Student: How does a small protein grip a surface that mixes greasy side chains, polar strand backbone and acidic groups that favor water? That is the problem at this site on MutT, a NUDIX-family 8-oxo-dGTP pyrophosphatase from Rhodobacterales.

The target is: MKSQVAALCWRMREDRPEILLVTSRDTGRWVIPKGWPIKGKSDPHAALQEAWEEAGVKGEVCADCVGFYAYDKRLKDGSTRPVVVSVFPVAVRKVVDDFPERRQRRRDWVSPEEAARRVDEPELQALLAAFHPPSRATGPDDRT

The starting design, a 71-residue helical minibinder, is: FLTEYDIANLRTVWRAYKKGLSEDDAEELIRRKLGKLARKEARRRGLRSEADIERIAQEGLEEIYRRFRNE

Predicted complex (target, then binder):
Amino acid sequence: MKSQVAALCWRMREDRPEILLVTSRDTGRWVIPKGWPIKGKSDPHAALQEAWEEAGVKGEVCADCVGFYAYDKRLKDGSTRPVVVSVFPVAVRKVVDDFPERRQRRRDWVSPEEAARRVDEPELQALLAAFHPPSRATGPDDRT
Amino acid sequence: FLTEYDIANLRTVWRAYKKGLSEDDAEELIRRKLGKLARKEARRRGLRSEADIERIAQEGLEEIYRRFRNE
């Protein structure tokens, strides 16, 4: 069984980090964009594709997985199976209003703390609460 | 070289394995994450060979097993 991939979409606003959450189509609960791996794409790029489809995100994905969370997926026969989700940060450059799932998803930019409060999965709560953006925007070359 | 953050992340995979995630899937996730961390650590130490990177990754794997087997 393959793991899923997810996009931790972030931006800076007035020197504060924000995380983009979306509602799940099934339950309406707050989640981050996620899906199965895509043939012919790396896992980070599959996560970026899901961010586009589910949230209208364009940006740059970090190839390094920052962590995992897990959930119990209900199968058609009524049994459950653990699914691990690999999480990749996406630095958002642009959010587009006309995106594939716009009629099925709500989006909200929230602080890392609020994102952690809104999601259901304990490990995802921890990843969101611990999120620190790469804050080295000024170049070290200015110090040589 | 593994931070408590890294260990907590890998614990998620360990818990999923105990709940029925296959050994092959769990190993792949753990080794992929450790491989990235080991390459970063090798660069910090000034090491570049694939053998050095693999040795560092094995150190991380052994630390994880020590921590998780007594939970």

Tutor: It has to fit the surface and compensate any polar group it strips of water. Every structure and binding effect we discuss is computed, not measured. Each variant carries substitutions in the best binder so far, the incumbent, and is compared with it.

Student: Binder Leu21, in a loop, grazes target Pro82 and Val84. Is the design a worse binder after Leu21→Arg?

Tutor: Yes, it is predicted to bind worse. No reliable pose emerges, but a charge plausibly suits those nonpolar neighbors poorly.

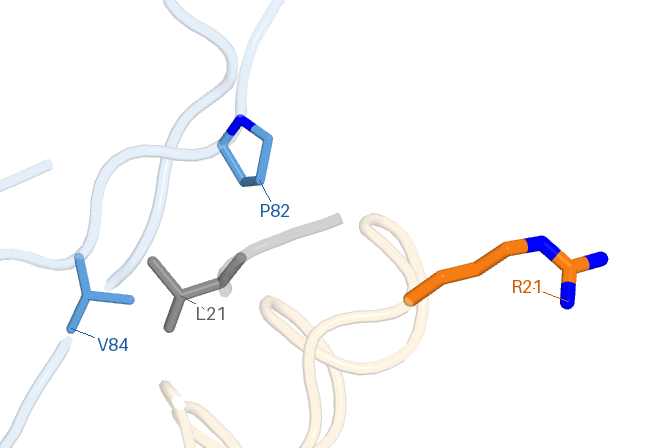
Leu21→Arg is laid onto the earlier design's pose, with the old side chain gray, the new one orange, and target Pro82 and Val84 blue. Only one of the repeated predictions is pictured each time, with dashes for its possible hydrogen bonds; some don't hold up in repeat predictions, and the text doesn't count them.

Student: Binder Leu29, in helix 2, rests against target Ser3, Phe68 and Val84. Is binding up, down or flat after Leu29→Val?

Tutor: Far down in the prediction, with no trustworthy placement. Valine is shorter and less comfortable in a helix, so it probably cannot fill leucine's space.

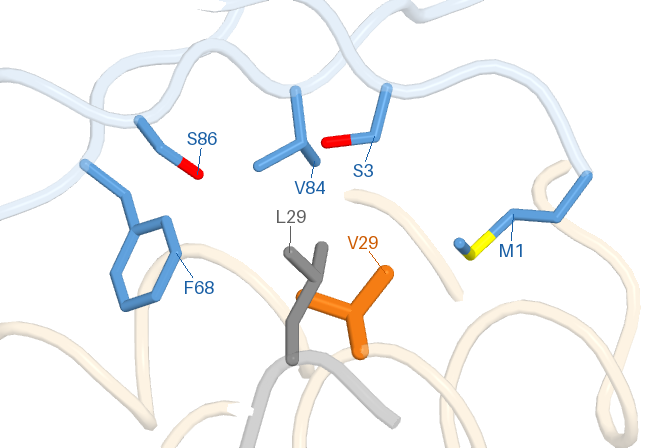
Leu29→Val is shown with target Ser3, Phe68, Val84 and Ser86.

Student: Binder Lys18, in helix 1, has no lasting target contact. Is Lys18→Arg likely to hurt the interaction?

Tutor: No, predicted binding stays about the same, and arginine finds no steady partner either. Binder Lys19 gains contact with target Pro82, while binder Tyr5 leaves target Ala130. The incumbent stays.

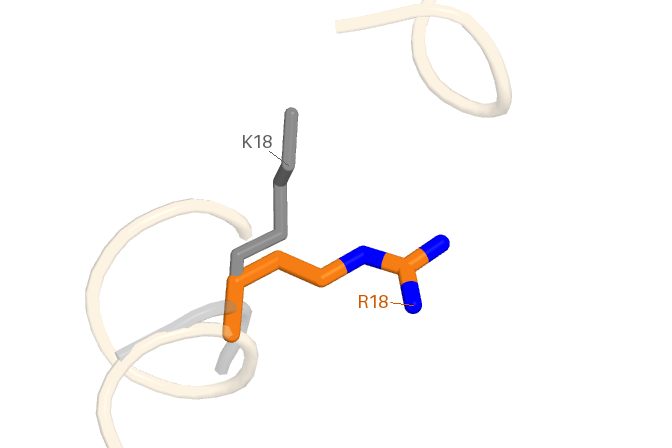
Lys18→Arg is shown with no target residue close enough to draw.

Student: Binder Trp14, in helix 1, also lacks a steady target contact. Would Trp14→Leu be an upgrade?

Tutor: No, a predicted downgrade, and the pose becomes uncertain. Interface contacts don't explain this; perhaps the large ring supports the binder's own fold.

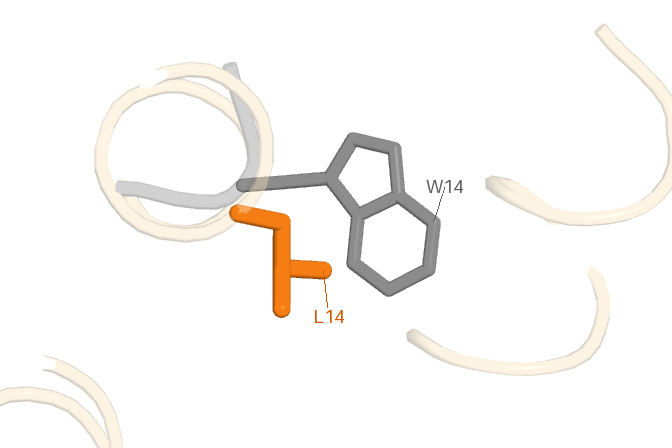
Trp14→Leu is shown with no target residue in drawing range.

Student: Binder Lys33, in helix 2, touches target Phe68 and hydrogen-bonds to the backbone of target Cys65. True or false: Lys33→Tyr changes binding very little.

Tutor: False; predicted binding improves greatly, and this becomes the incumbent. Tyrosine lies against target Phe68, where a rigid ring probably packs better than a flexible, charged chain. Binder Lys36 takes over the Cys65 backbone bond, giving up its salt bridge to target Asp64, and binder Lys19 gains contact with target Pro82.

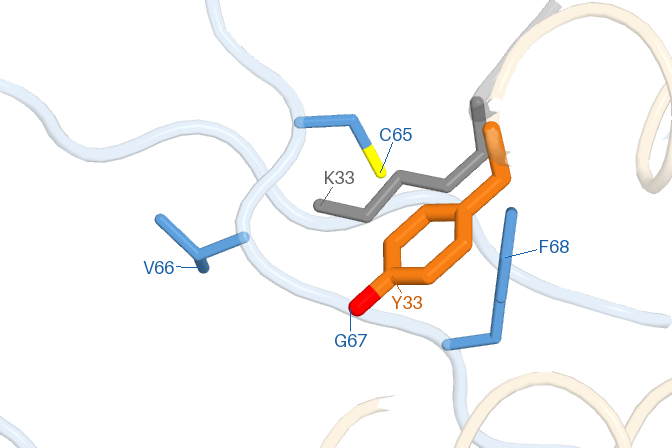
Lys33→Tyr is shown with target Cys65, Val66, Gly67 and Phe68.

Student: Binder Tyr5, in helix 1, now hydrogen-bonds to the backbone of target Val66 and leans on target Leu127. Does Tyr5→Glu make a worse binder than the incumbent?

Tutor: Yes, computed binding is worse. Glutamate loses both contacts and only brushes target Ala130. It likely lacks the reach and nonpolar surface to do tyrosine's job.

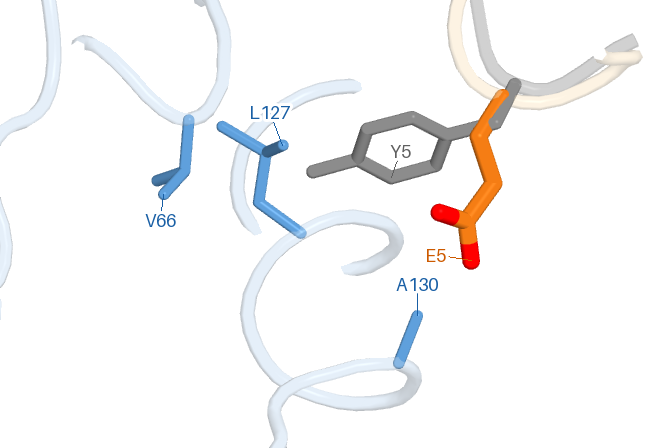
Tyr5→Glu is shown with target Val66, Leu127 and Ala130.

Student: Binder Ile64, in helix 3, makes no persistent target contact. Up, down or flat after Ile64→Leu?

Tutor: Flat, by prediction, so isoleucine stays. Leucine doesn't engage the target either, and presumably serves the fold similarly.

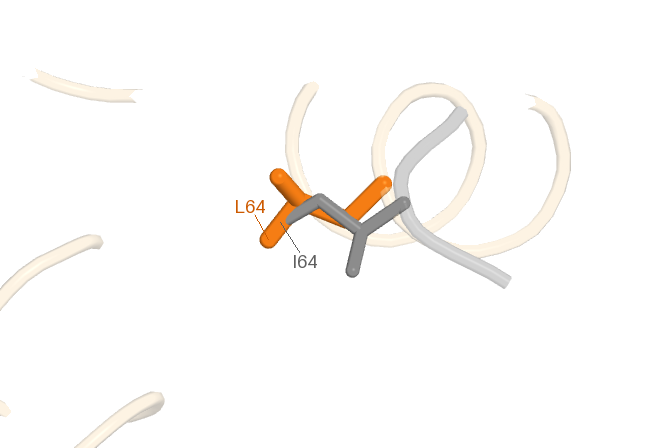
Ile64→Leu is shown with no target residue near enough to include.

Student: Binder Gly20, in the loop, just reaches target Pro82. Is Gly20→Tyr likely to hurt?

Tutor: Yes, it is predicted to hurt badly. The ring settles on target Pro82, but binder Lys19 loses its salt bridge to target Asp72, and binder Leu29 leaves target Val84. Glycine may permit a turn that tyrosine distorts, so the added contact comes at the expense of existing ones.

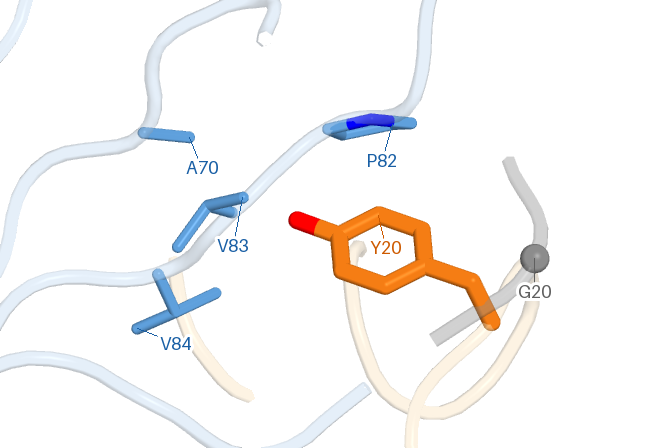
Gly20→Tyr is shown with target Ala70, Pro82, Val83 and Val84.

Student: Binder Lys19, in helix 1, pairs with target Asp72 and touches Pro82. Binder Asp25, in helix 2, skims target Met1 and Lys2. Would Lys19→Arg + Asp25→Val be an upgrade?

Tutor: Yes, a predicted upgrade, and both are carried forward. Arginine keeps lysine's partners, valine skims target Met1, Lys2 and Ser3, and binder Leu21 now sits against target Val84. Arginine's broad charged group may suit the carboxylate, or removing aspartate may ease burial, but neither substitution can be credited alone.

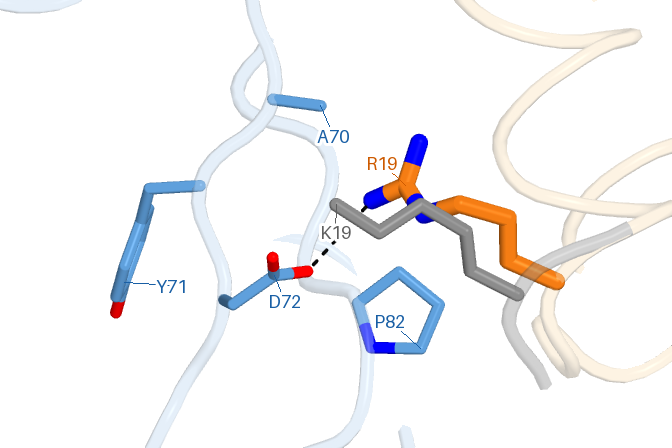
Lys19→Arg is shown with target Ala70, Tyr71, Asp72 and Pro82.

Student: Binder Ser22, in the loop, brushes target Met1, and binder Tyr33 lies on target Phe68. True or false: Ser22→Asp + Tyr33→Phe changes binding very little.

Tutor: True, as modelled, so the incumbent stays. Both contacts persist, though binder Asn9 loses its hydrogen bond to the backbone of target Val66. This suggests the ring at binder position 33 matters more than its hydroxyl.

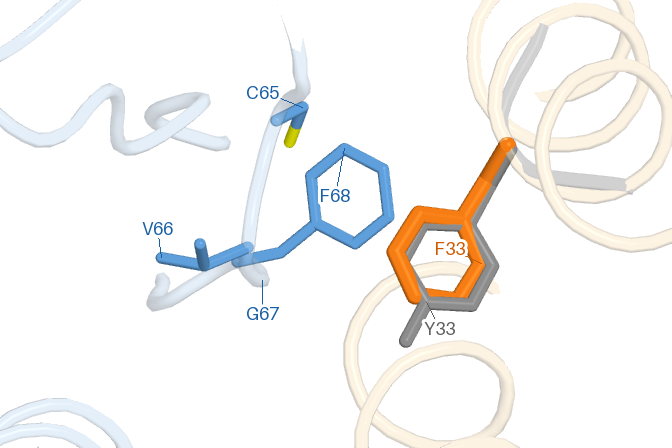
Tyr33→Phe is shown with target Cys65, Val66, Gly67 and Phe68.

Student: Binder Thr12, in helix 1, nestles against target Phe68, Tyr69 and Glu123. Binder Arg43, in helix 2, has no steady target partner. Is the binder worse after Thr12→Tyr + Arg43→Gln?

Tutor: Yes, it is predicted to bind far worse, with no dependable pose. Tyrosine may be too bulky for threonine's niche, although the paired change leaves the blame uncertain.

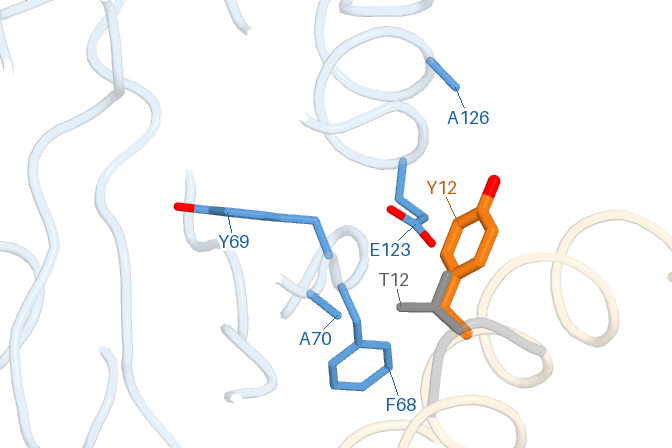
Thr12→Tyr is shown with target Phe68, Tyr69, Ala70 and Glu123.

Student: Binder Ala16, in helix 1, lightly touches target Pro82 and Val84. Up, down or flat after Ala16→Phe?

Tutor: Sharply down in the prediction. Phenylalanine presses on target Ala70, Pro82 and Val84, so the contacts alone don't explain the loss. The ring may wedge apart surfaces that alanine lets sit close.

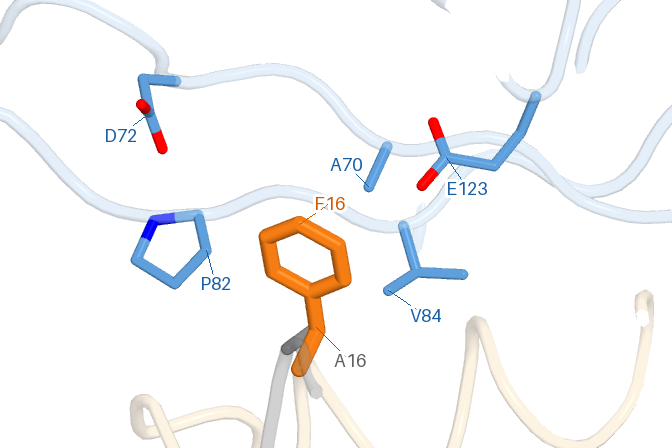
Ala16→Phe is shown with target Ala70, Asp72, Pro82 and Val84.

Student: Back at binder Arg43, which has no stable hold on the target, is Arg43→Glu likely to hurt?

Tutor: No, the computed interaction stays about the same, and arginine is kept. Glutamate makes no steady contact either. Tolerance of a charge reversal here points toward Thr12→Tyr as the trouble in the earlier pair.

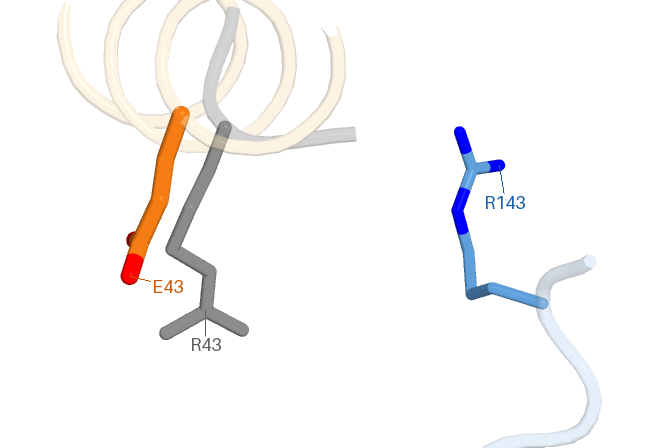
Arg43→Glu is shown with target Arg143.

Student: Suppose we take Thr12→Ser, where the binder's threonine meets target Phe68, Tyr69 and Glu123. Would that be an upgrade?

Tutor: No, a large predicted downgrade. Serine keeps only target Phe68. Threonine's extra methyl group probably completes a snug fit, which serine underfills and tyrosine would overfill.

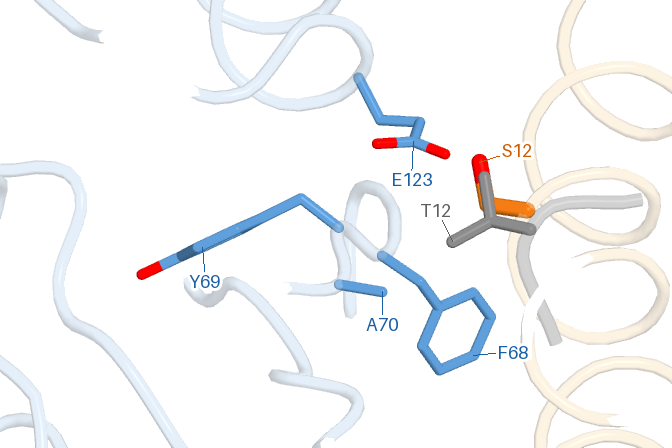
Thr12→Ser is shown with target Phe68, Tyr69, Ala70 and Glu123.

Student: Binder Asn9, in helix 1, hydrogen-bonds to the target backbone at Val66 and Phe68 and lies against Gly67 and Phe68. Binder Tyr33 also touches target Phe68. True or false: Asn9→Ile + Tyr33→Phe changes binding very little.

Tutor: False; predicted binding deteriorates. Both positions keep their packing, but isoleucine's side chain cannot hydrogen-bond, and binder Tyr5 loses target Val66 and Leu127. Since Tyr33→Phe appears tolerated in another pair, isoleucine is the likelier cause.

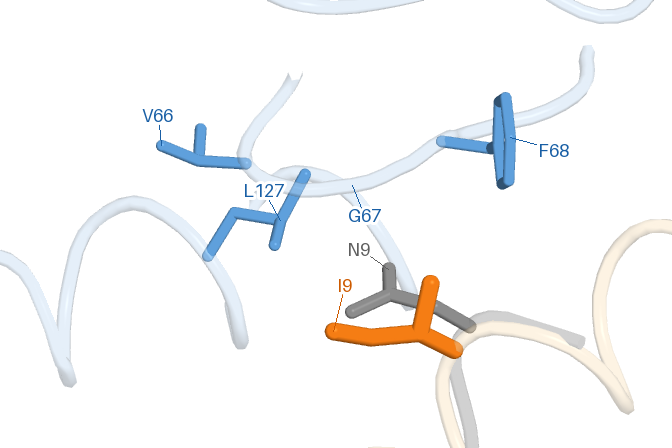
Asn9→Ile is shown with target Val66, Gly67, Phe68 and Leu127.

Student: Binder Lys36, in helix 2, touches target Asp64 and hydrogen-bonds to the backbone of target Cys65. Does Lys36→Gln make a worse binder than the incumbent?

Tutor: No, it is predicted to bind better and becomes the incumbent. Glutamine keeps the backbone bond and fits against both target residues, while binder Lys40 gains a salt bridge to target Asp64. The neutral amide may serve the backbone while leaving the acid free for that lysine.

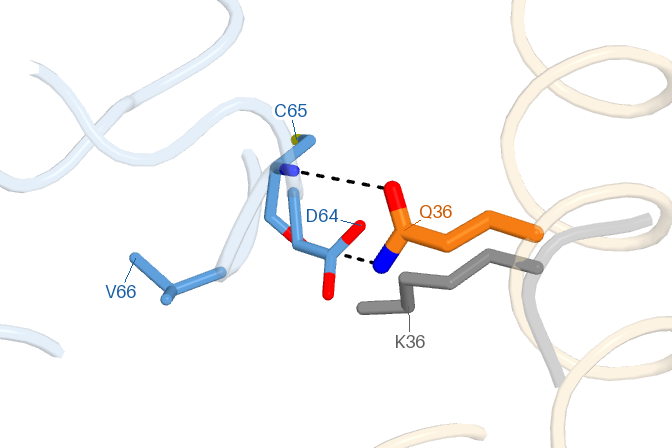
Lys36→Gln is shown with target Asp64, Cys65 and Val66.

Student: Binder Asn9 bonds to the target backbone at Val66 and Phe68, and binder Arg32, in helix 2, forms a salt bridge with target Asp43. Up, down or flat after Asn9→Lys + Arg32→Tyr?

Tutor: Far down, as computed. Lysine touches target Gly67 and Leu127. The new tyrosine bonds to the target backbone at Ala63 and meets target Cys65 and Phe88, and binder Tyr33 also reaches that cysteine. However, asparagine's bonds and the salt bridge vanish, and binder Tyr5 loses target Val66 and Leu127. Those losses probably outweigh the gains, though neither substitution is isolated.

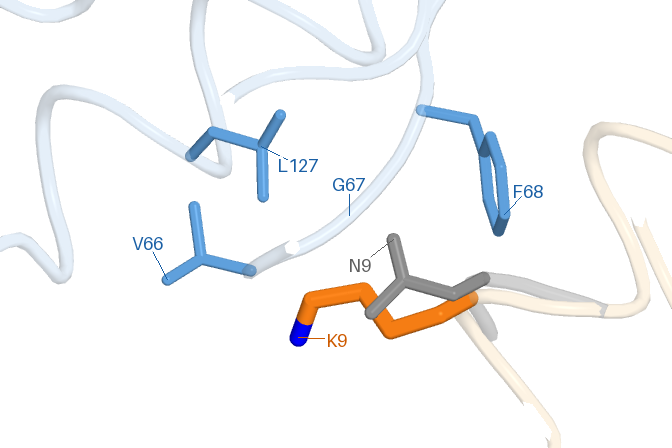
Asn9→Lys is shown with target Val66, Gly67, Phe68 and Leu127.

Student: Given that same asparagine's bonds to target Val66 and Phe68, is Asn9→Gln likely to hurt?

Tutor: No, predicted binding is about the same, so asparagine stays. Glutamine lies against target Gly67 and Phe68 and keeps the Phe68 backbone bond, though not the one to Val66. An amide that still reaches this strand seems sufficient.

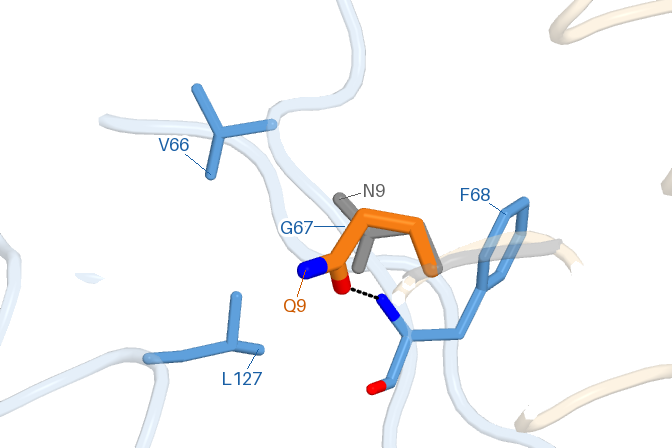
Asn9→Gln is shown with target Val66, Gly67, Phe68 and Leu127.

Student: Which design comes out best overall?

Tutor: The one carrying Lys19→Arg + Asp25→Val + Lys33→Tyr + Lys36→Gln. It is predicted to bind far better than the start, with a confidently modelled interface.

Its sequence is: FLTEYDIANLRTVWRAYKRGLSEDVAEELIRRYLGQLARKEARRRGLRSEADIERIAQEGLEEIYRRFRNE

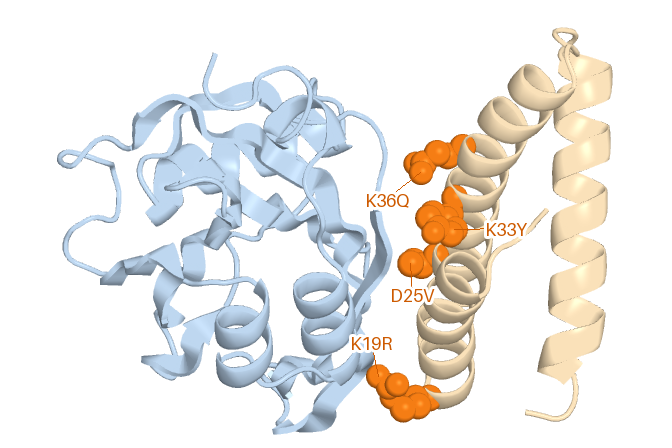
The whole final complex is shown with the target pale blue, the binder pale orange, and side chains that differ from the start as orange spheres.

Student: So what does this target want from a binder?

Tutor: The predictions favor close packing around target Phe68, supplied by binder Thr12, Val13, Leu29 and an aromatic ring at position 33, with binder Leu21 covering target Val84. They also favor side chains that hydrogen-bond to the target backbone from Cys65 to Phe68: binder Tyr5, an amide at position 9, and Gln36. Around these, positive charges meet acids, with binder Arg19, Arg32 and Lys40 pairing with target Asp72, Asp43 and Asp64, respectively.

On the binder, the predictions argue against shrinking Thr12 or Leu29, putting large rings at positions 12, 16 or 20, and introducing charge at 5, 21 or probably 9. They also favor keeping Trp14, even though it makes no steady contact with the target.